# Reviewing a minibinder against a cyclic nucleotide-binding domain

The binder covered a largely hydrophobic surface of a cyclic nucleotide-binding domain-containing protein from Gammaproteobacteria, made of exposed strands, neighboring helices and an N-terminal loop. The design, a 90-residue minibinder, met this surface with its first and third helices.

Target sequence: NIIKTKKPIQKVQTLFKAGHELKSLYAILSGTIKSYTITEQGDEQITGFHLAGDLVGFDAIGTGLHPSFAQALETSMVCEIPFETLDDLSGKMPNMRKQ

Starting binder sequence: QSLEEKIINLLKALVRFKKRIKKIKKADLSPEERERQILIIIRELQDEARKALEDDPDDDDEELKAVLRIIAKAMKRFIKKELKEIKEQQ

Modelled complex:
Amino acid sequence: NIIKTKKPIQKVQTLFKAGHELKSLYAILSGTIKSYTITEQGDEQITGFHLAGDLVGFDAIGTGLHPSFAQALETSMVCEIPFETLDDLSGKMPNMRKQ
Amino acid sequence: QSLEEKIINLLKALVRFKKRIKKIKKADLSPEERERQILIIIRELQDEARKALEDDPDDDDEELKAVLRIIAKAMKRFIKKELKEIKEQQ
């Protein structure tokens, strides 16, 4: 299967971390995901809450790096969609998208 | 076509849409030309979505059906956001 149906994400587990490479997009089936950044002073700055019916991870499109953390606030169920499947790489450099 | 293929194709279209919109907003275009280009990109996304959803899926995986609905909802939200921005500039 290309799309990974994930087991529940436990409270406080992260889907992705700020500054990390875009690996997957996530469709939220149930639960609540908090997104946030951390300031130089170490403070959390909440950037959003994501609920059932939301797609998260799109904030890394373009740069390839997530600008924020995404953390479960309660047991949540998500489906993981690997981004490499969407980039359609096959062998060497794909010329169709770069031109 | 399987549910997984439909999901992947629709999501590819949505990723392409996001990238194209970002490029247009960074380009040195008049407001009128930027609006025209955004409307073309929206029409093309809608056409790709219609083609991806045109058949009934071969399977009954309820979780994948839910994922498909989530992606369709995200697409509608992105389109609505872009249309609202166009109206606010007029």

All structures and effects here came from comparing predicted complexes, and none was measured. Each variant was built on, and judged against, the best design so far, called the incumbent. Mutations always refer to the binder.

## Lys19→Glu/Ile70→Met/Lys73→Leu

The calculation strongly disfavored this variant. Ile70 had rested on target Ala27, Gly53, Asp54 and Leu55, whereas methionine traded the last two for Ile28 and Leu29. Glu19 gave up target Ile61, and Leu73 found no lasting partner. A flexible side chain straying from its site may have contributed, as may the loss of two positive charges.

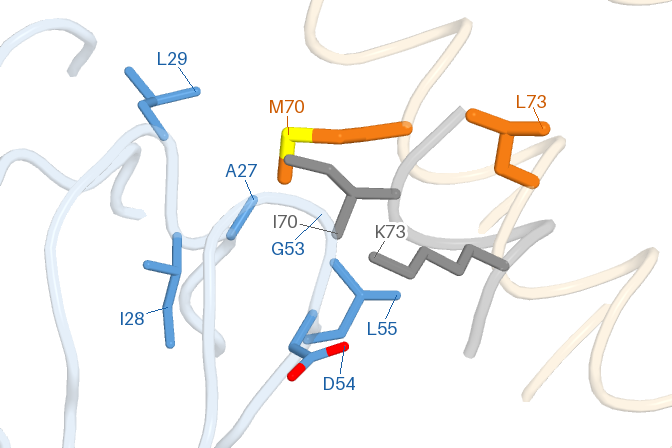
Ile70→Met and Lys73→Leu near target Ala27, Leu29 and Gly53 to Leu55, with old side chains gray, new ones orange and target residues blue. Dashes in these pictures mark polar contacts in a single prediction; only those that persist from model to model count as bonds in the text.

## Glu63→Asp

This mutation was favored by the calculation and gave a new incumbent. Glutamate had contacted only target Leu29. Aspartate kept that contact, added target Thr5 and Lys6, and formed a salt bridge with the lysine. With the charge unchanged, the shorter side chain probably fitted better against the target's N-terminal loop.

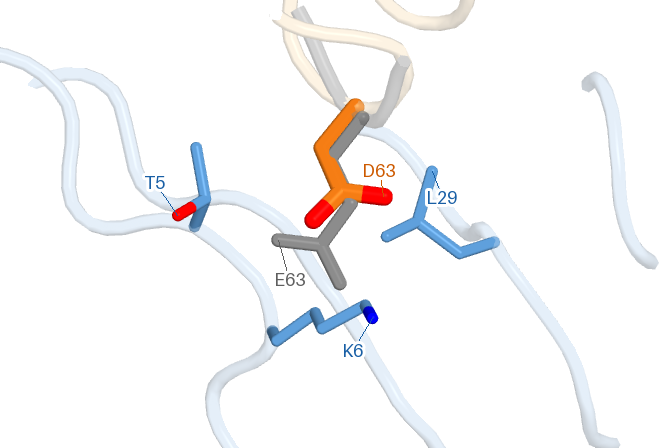
Glu63→Asp beside target Thr5, Lys6 and Leu29.

## Ile8→Phe/Leu14→Ala/Ile70→Val

The combination was disfavored. Phe8 extended from target Ile2 to Ile3 and Ile81, while Ala14 and Val70 kept their predecessors' partners with less hydrocarbon. Elsewhere, binder Leu11 lost target Ile81 and binder Phe78 lost target Phe58. Thinner packing from the two truncations may have outweighed anything the ring added.

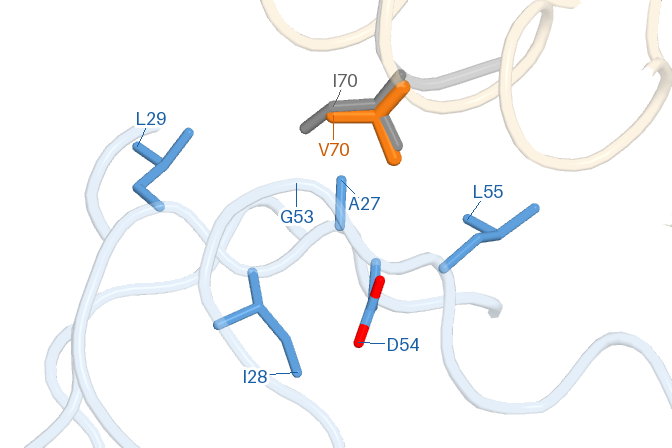
Ile70→Val among target Ala27, Gly53, Asp54 and Leu55.

## Glu4→Met/Lys18→Tyr/Asp63→Tyr/Ala74→Trp

The calculation disfavored these four mutations together. Met4 could not make glutamate's hydrogen bonds to the target's N-terminal backbone, and Tyr63 gave up the salt bridge to target Lys6, though it bonded to the backbone of Ile3. Tyr18 added target Ile61 and Trp74 added target Phe58, but binder Val67 and Ile70 each lost a strand contact. The new aromatic contacts apparently failed to repay these losses.

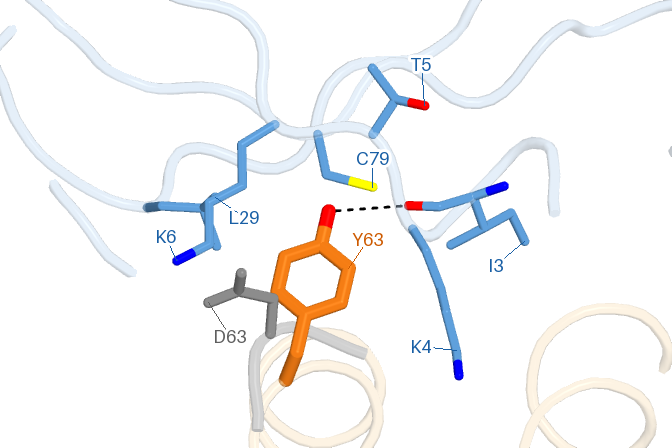
Asp63→Tyr with target Ile3 to Lys6, Leu29 and Cys79.

## Leu14→Met/Val15→Phe/Leu64→Met/Ala74→Met

This set was disfavored by the calculation. Phe15 reached beyond target Phe58 and Ile61 to Leu89 and Met93, Met74 added target Phe58, and Met64 kept leucine's partners. However, position 14 and binder Phe78 both lost touch with target Phe58, which suggested that the added bulk displaced existing packing around that ring.

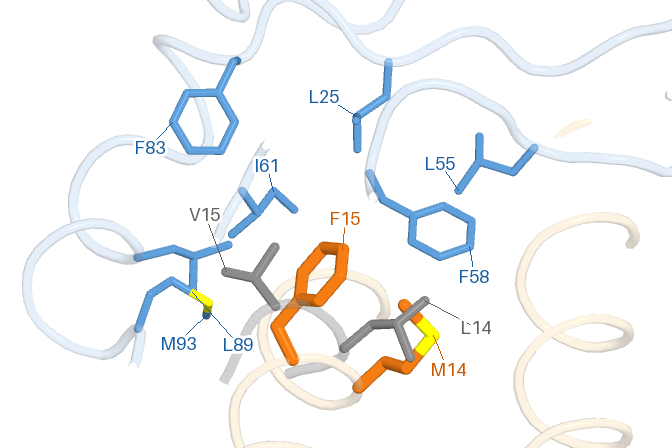
Val15→Phe and Leu14→Met around target Phe58, Ile61, Leu89 and Met93.

## Glu4→Met/Leu11→Met/Lys22→Arg/Lys73→Tyr

The variant was heavily disfavored. Met4 kept only target Ile3, without the backbone hydrogen bonds, and Met11 exchanged target Ile81 for Leu25 and Leu55. Arg22 settled against target Gly62, while Tyr73 had no stable contact. Binder Ile7 and Asp63 also lost contacts on the target's N-terminal loop, so a looser hold there was one plausible cause.

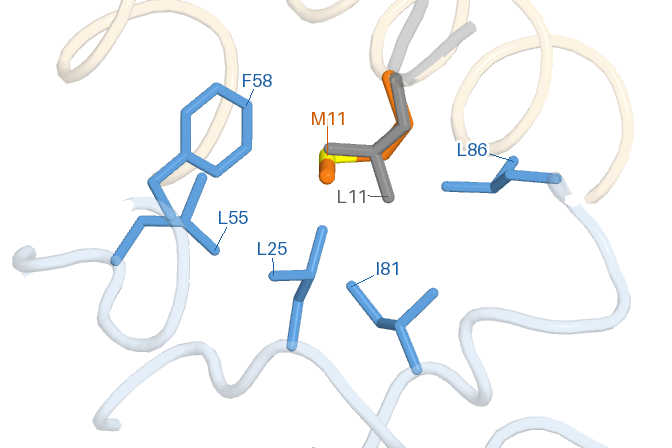
Leu11→Met among target Leu25, Leu55, Ile81 and Leu86.

## Leu11→Met/Leu14→Phe/Lys18→Leu/Phe78→Tyr

The calculation disfavored this group. Met11 again left target Ile81 for Leu25 and Leu55, and Phe14 moved from target Phe58 to Leu55. Leu18 and Tyr78 stayed on target Phe58, but binder Val15 lost it. The surface remained hydrophobic, so altered shape was a likely problem, though no single mutation could be blamed.

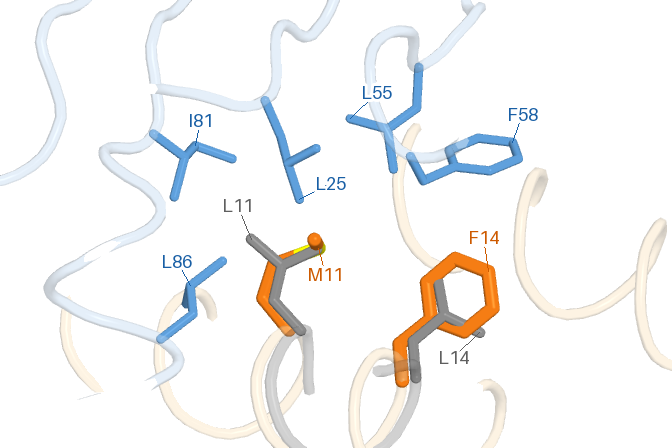
Leu11→Met and Leu14→Phe near target Leu25, Leu55, Phe58 and Ile81.

## Ala74→Trp

On its own, this mutation was disfavored. Alanine had touched target Leu55, and tryptophan added a hydrogen bond to that residue's backbone and a contact with Phe58. Meanwhile, binder Val67, Ile70 and Phe78 lost target Ala27, Leu55 and Phe58, respectively. The indole probably propped the third helix away from the surface, gaining locally at its neighbors' expense.

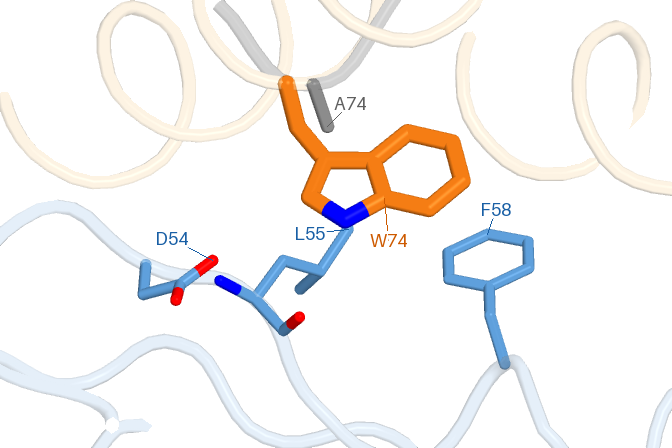
Ala74→Trp beside target Asp54, Leu55 and Phe58.

## Ile8→Phe/Asp55→Glu/Lys73→Arg

Favored by the calculation, this variant became the incumbent. Ile8 had contacted only target Ile2, but phenylalanine also reached Ile3, Ile81, Thr85, Leu86 and Leu89, spanning loop, strand and helix. Arg73 brushed target Ala52 to Asp54, and binder Glu55 stayed clear of the interface. The ring was the likeliest source of the gain, although it was not isolated and had spread less widely in the earlier, disfavored combination.

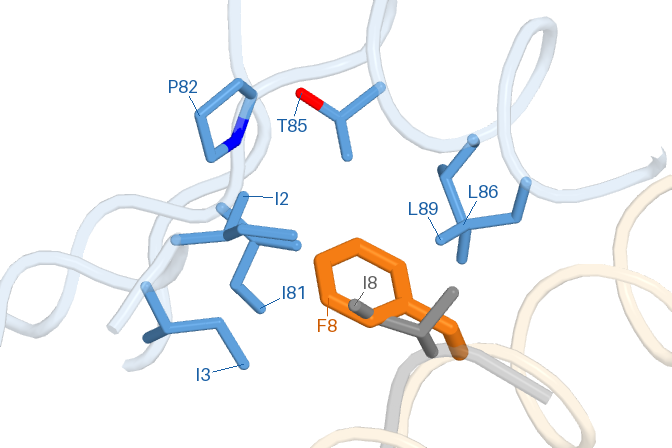
Ile8→Phe among target Ile2, Ile3, Ile81, Thr85, Leu86 and Leu89.

## Leu14→Tyr/Lys19→Gln/Ala66→Val/Val67→Tyr

This variant was strongly disfavored, and the prediction could not place it reliably. Val67 had sat against target Ala27, Cys79 and Ile81, and Leu14 against target Phe58, whereas Lys19 and Ala66 had been peripheral. Tyrosine may have been too large at either packed site, but there were no dependable new contacts to confirm it.

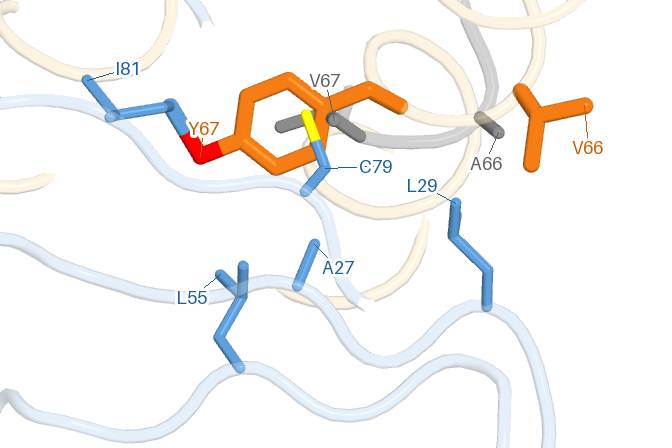
Val67→Tyr and Ala66→Val near target Ala27, Leu29, Cys79 and Ile81.

## Lys12→Gln/Leu64→Phe/Ile70→His

The calculation disfavored these mutations by a wide margin, leaving the binder's position uncertain. Lys12 had only grazed the target, but Leu64 had covered target Ile3 and Thr5, and Ile70 had lain across the strands. Rigid rings, one of them polar, may have fitted poorly in these aliphatic sites.

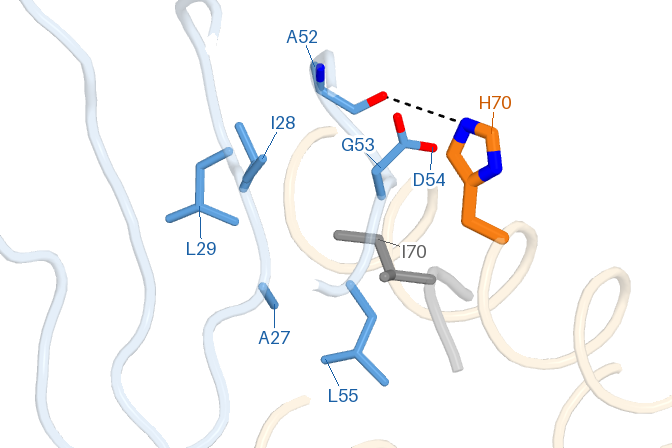
Ile70→His near target Ala27 to Leu29 and Ala52 to Leu55.

## Lys18→Glu

The calculation was essentially indifferent to this charge reversal, and the incumbent stayed. Both side chains lay against target Phe58, which suggested that the contact came from their shared hydrocarbon stem and depended little on the charged tip.

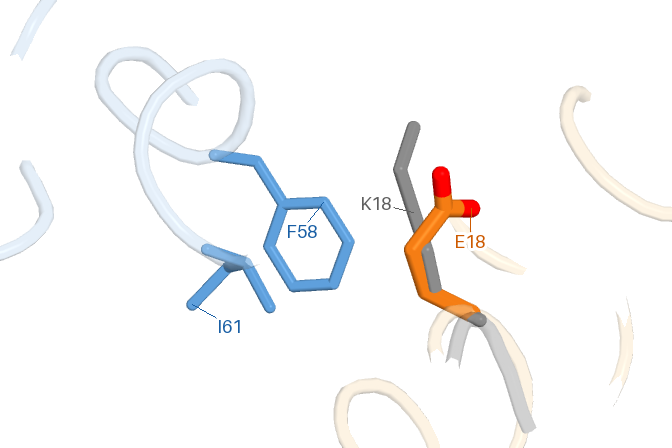
Lys18→Glu beside target Phe58 and Ile61.

## Leu11→Val/Asp63→Gln/Leu64→Glu/Ile70→Leu

Sharply disfavored, this variant yielded no trustworthy complex. It shortened the side chain facing target Leu25, Ile81 and Leu86, removed the charge paired with target Lys6, put a carboxylate where leucine had met target Ile3, and changed the branching at position 70. Any of these could have mattered.

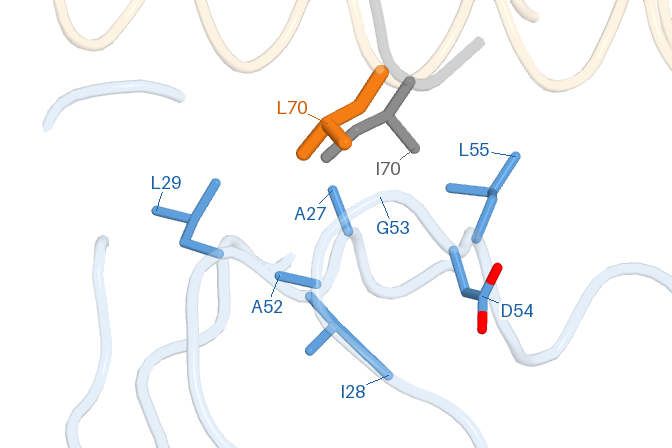
Ile70→Leu near target Ala27 and Gly53 to Leu55.

## Glu4→Asp/Leu11→Ile/Leu14→Arg

The calculation strongly disfavored the trio. Asp4 kept only target Ile3 and lost the backbone hydrogen bonds, perhaps for lack of reach. Ile11 retained leucine's partners and added target Phe58, while Arg14 brought a charge next to that ring. Binder Ile70 also lost target Ala27 and Asp54, so the disturbance extended to the third helix.

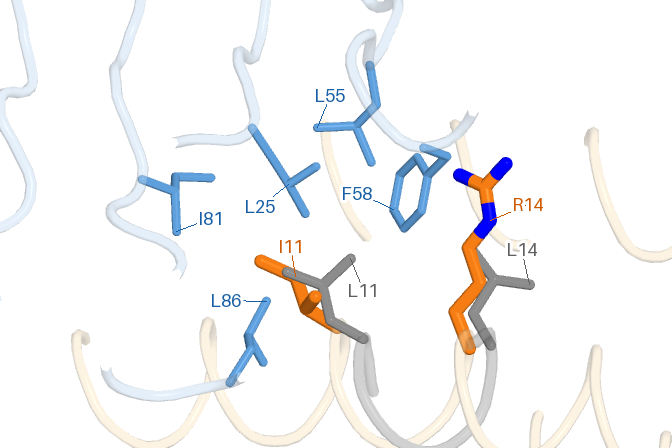
Leu11→Ile and Leu14→Arg among target Leu25, Phe58, Ile81 and Leu86.

## Lys12→Arg/Lys22→Asn/Val67→Thr/Phe78→Asn

This variant was favored and replaced the incumbent. Thr67 kept target Ala27 but lost Cys79 and Ile81, Asn78 only skimmed target Phe58, and Arg12 and Asn22 made glancing contacts. Binder Lys18 gained target Ile61, while binder Asp63 regained target Leu29 but lost its salt bridge. The contacts did not explain the improvement.

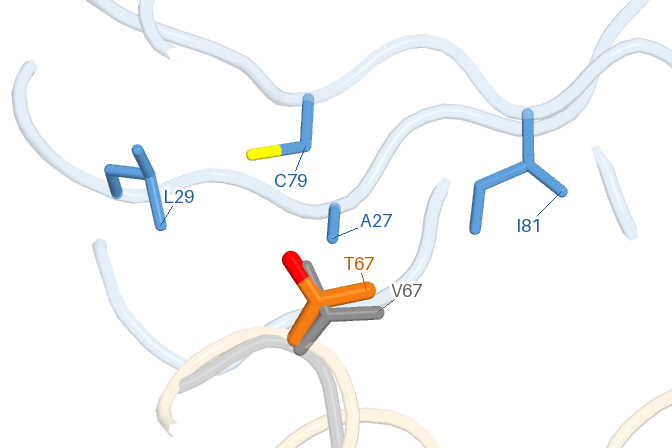
Val67→Thr with target Ala27, Leu29, Cys79 and Ile81.

## Lys18→Glu/Ile21→Leu/Lys26→Ala

The calculation disfavored this combination. Glu18 kept target Phe58 and Ile61, positions 21 and 26 remained off the interface, and binder Lys19 gained a salt bridge to target Asp87. The contacts offered no clear cause. Since Lys18→Glu had been neutral in an earlier incumbent, the other mutations or the changed background may have been responsible.

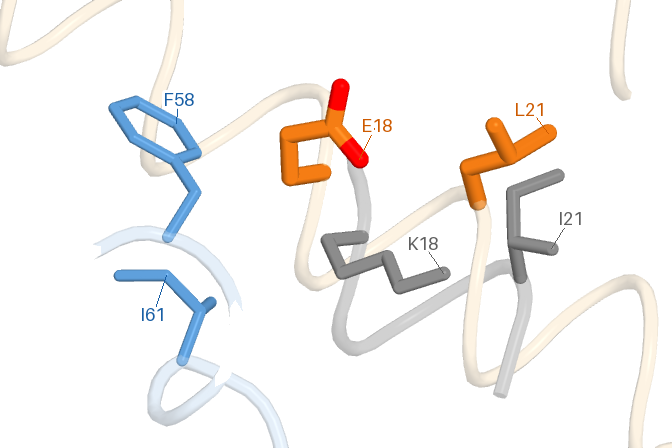
Lys18→Glu and Ile21→Leu with target Phe58 and Ile61.

## Leu11→Phe

This single mutation was strongly disfavored by the calculation. Leucine had fitted among target Leu25, Ile81 and Leu86, and phenylalanine kept the first two but exchanged Leu86 for Phe83. Both side chains are hydrophobic, so the site appeared to be selective for shape.

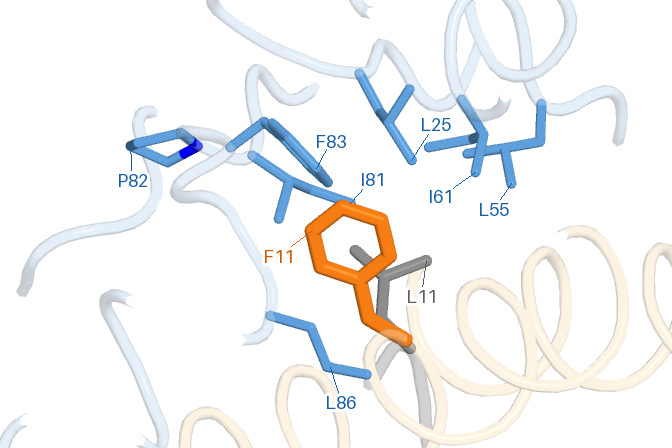
Leu11→Phe among target Leu25, Ile81, Phe83 and Leu86.

## Glu4→Trp/Lys19→Thr/Ala66→Leu/Thr67→Met

These mutations were heavily disfavored. Trp4 lost target Ile2 and the backbone hydrogen bonds, and Thr19 moved from target Ile61 to Leu89. Leu66 engaged target Leu29, and Met67 added target Cys79 and Ile81. However, binder Ile7, Phe8 and Leu11 each lost a partner, suggesting that gains on the third helix came with an unseated first helix.

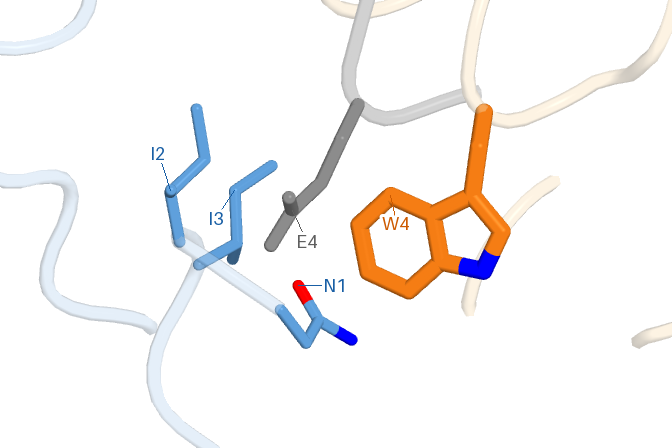
Glu4→Trp beside target Asn1, Ile2 and Ile3.

## The resulting design

The best design combined Glu63→Asp, Ile8→Phe/Asp55→Glu/Lys73→Arg and Lys12→Arg/Lys22→Asn/Val67→Thr/Phe78→Asn. The calculation strongly favored it over the start, and its interface was predicted with confidence.

Final binder sequence: QSLEEKIFNLLRALVRFKKRINKIKKADLSPEERERQILIIIRELQDEARKALEEDPDDDDEDLKATLRIIARAMKRNIKKELKEIKEQQ

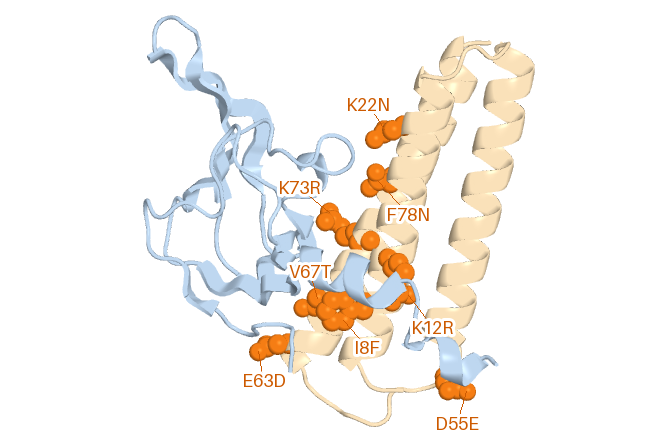
The final complex, with the target pale blue, the binder pale orange and side chains that differ from the start as orange spheres.

## What the predictions favored on this target

On the binder's first helix, the predictions favored an aromatic ring at position 8, spanning target Ile2, Ile3, Ile81 and Leu86, beside a leucine at 11. Glu4 hydrogen-bonded to the target's N-terminal backbone, and every variant replacing it was disfavored, though always with other mutations present. Leu14, Val15 and Lys18 covered target Phe58 and Ile61, and position 18 tolerated either charge when changed alone.

On the third helix, they favored compact side chains: aspartate at 63, leucine at 64, threonine or valine at 67, isoleucine at 70 and alanine at 74. Of these, only positions 63 and 74 were tested singly. In the final model, binder Arg73 and Arg77 formed salt bridges with target Asp54, whereas the bridge from binder Asp63 to target Lys6 and the aromatic ring at 78 were no longer present.

The clearest things to avoid were phenylalanine at 11 and tryptophan at 74. Added bulk was usually disfavored when it came with the loss of neighboring contacts, so the predictions supported enlarging a side chain only where both helices stayed seated.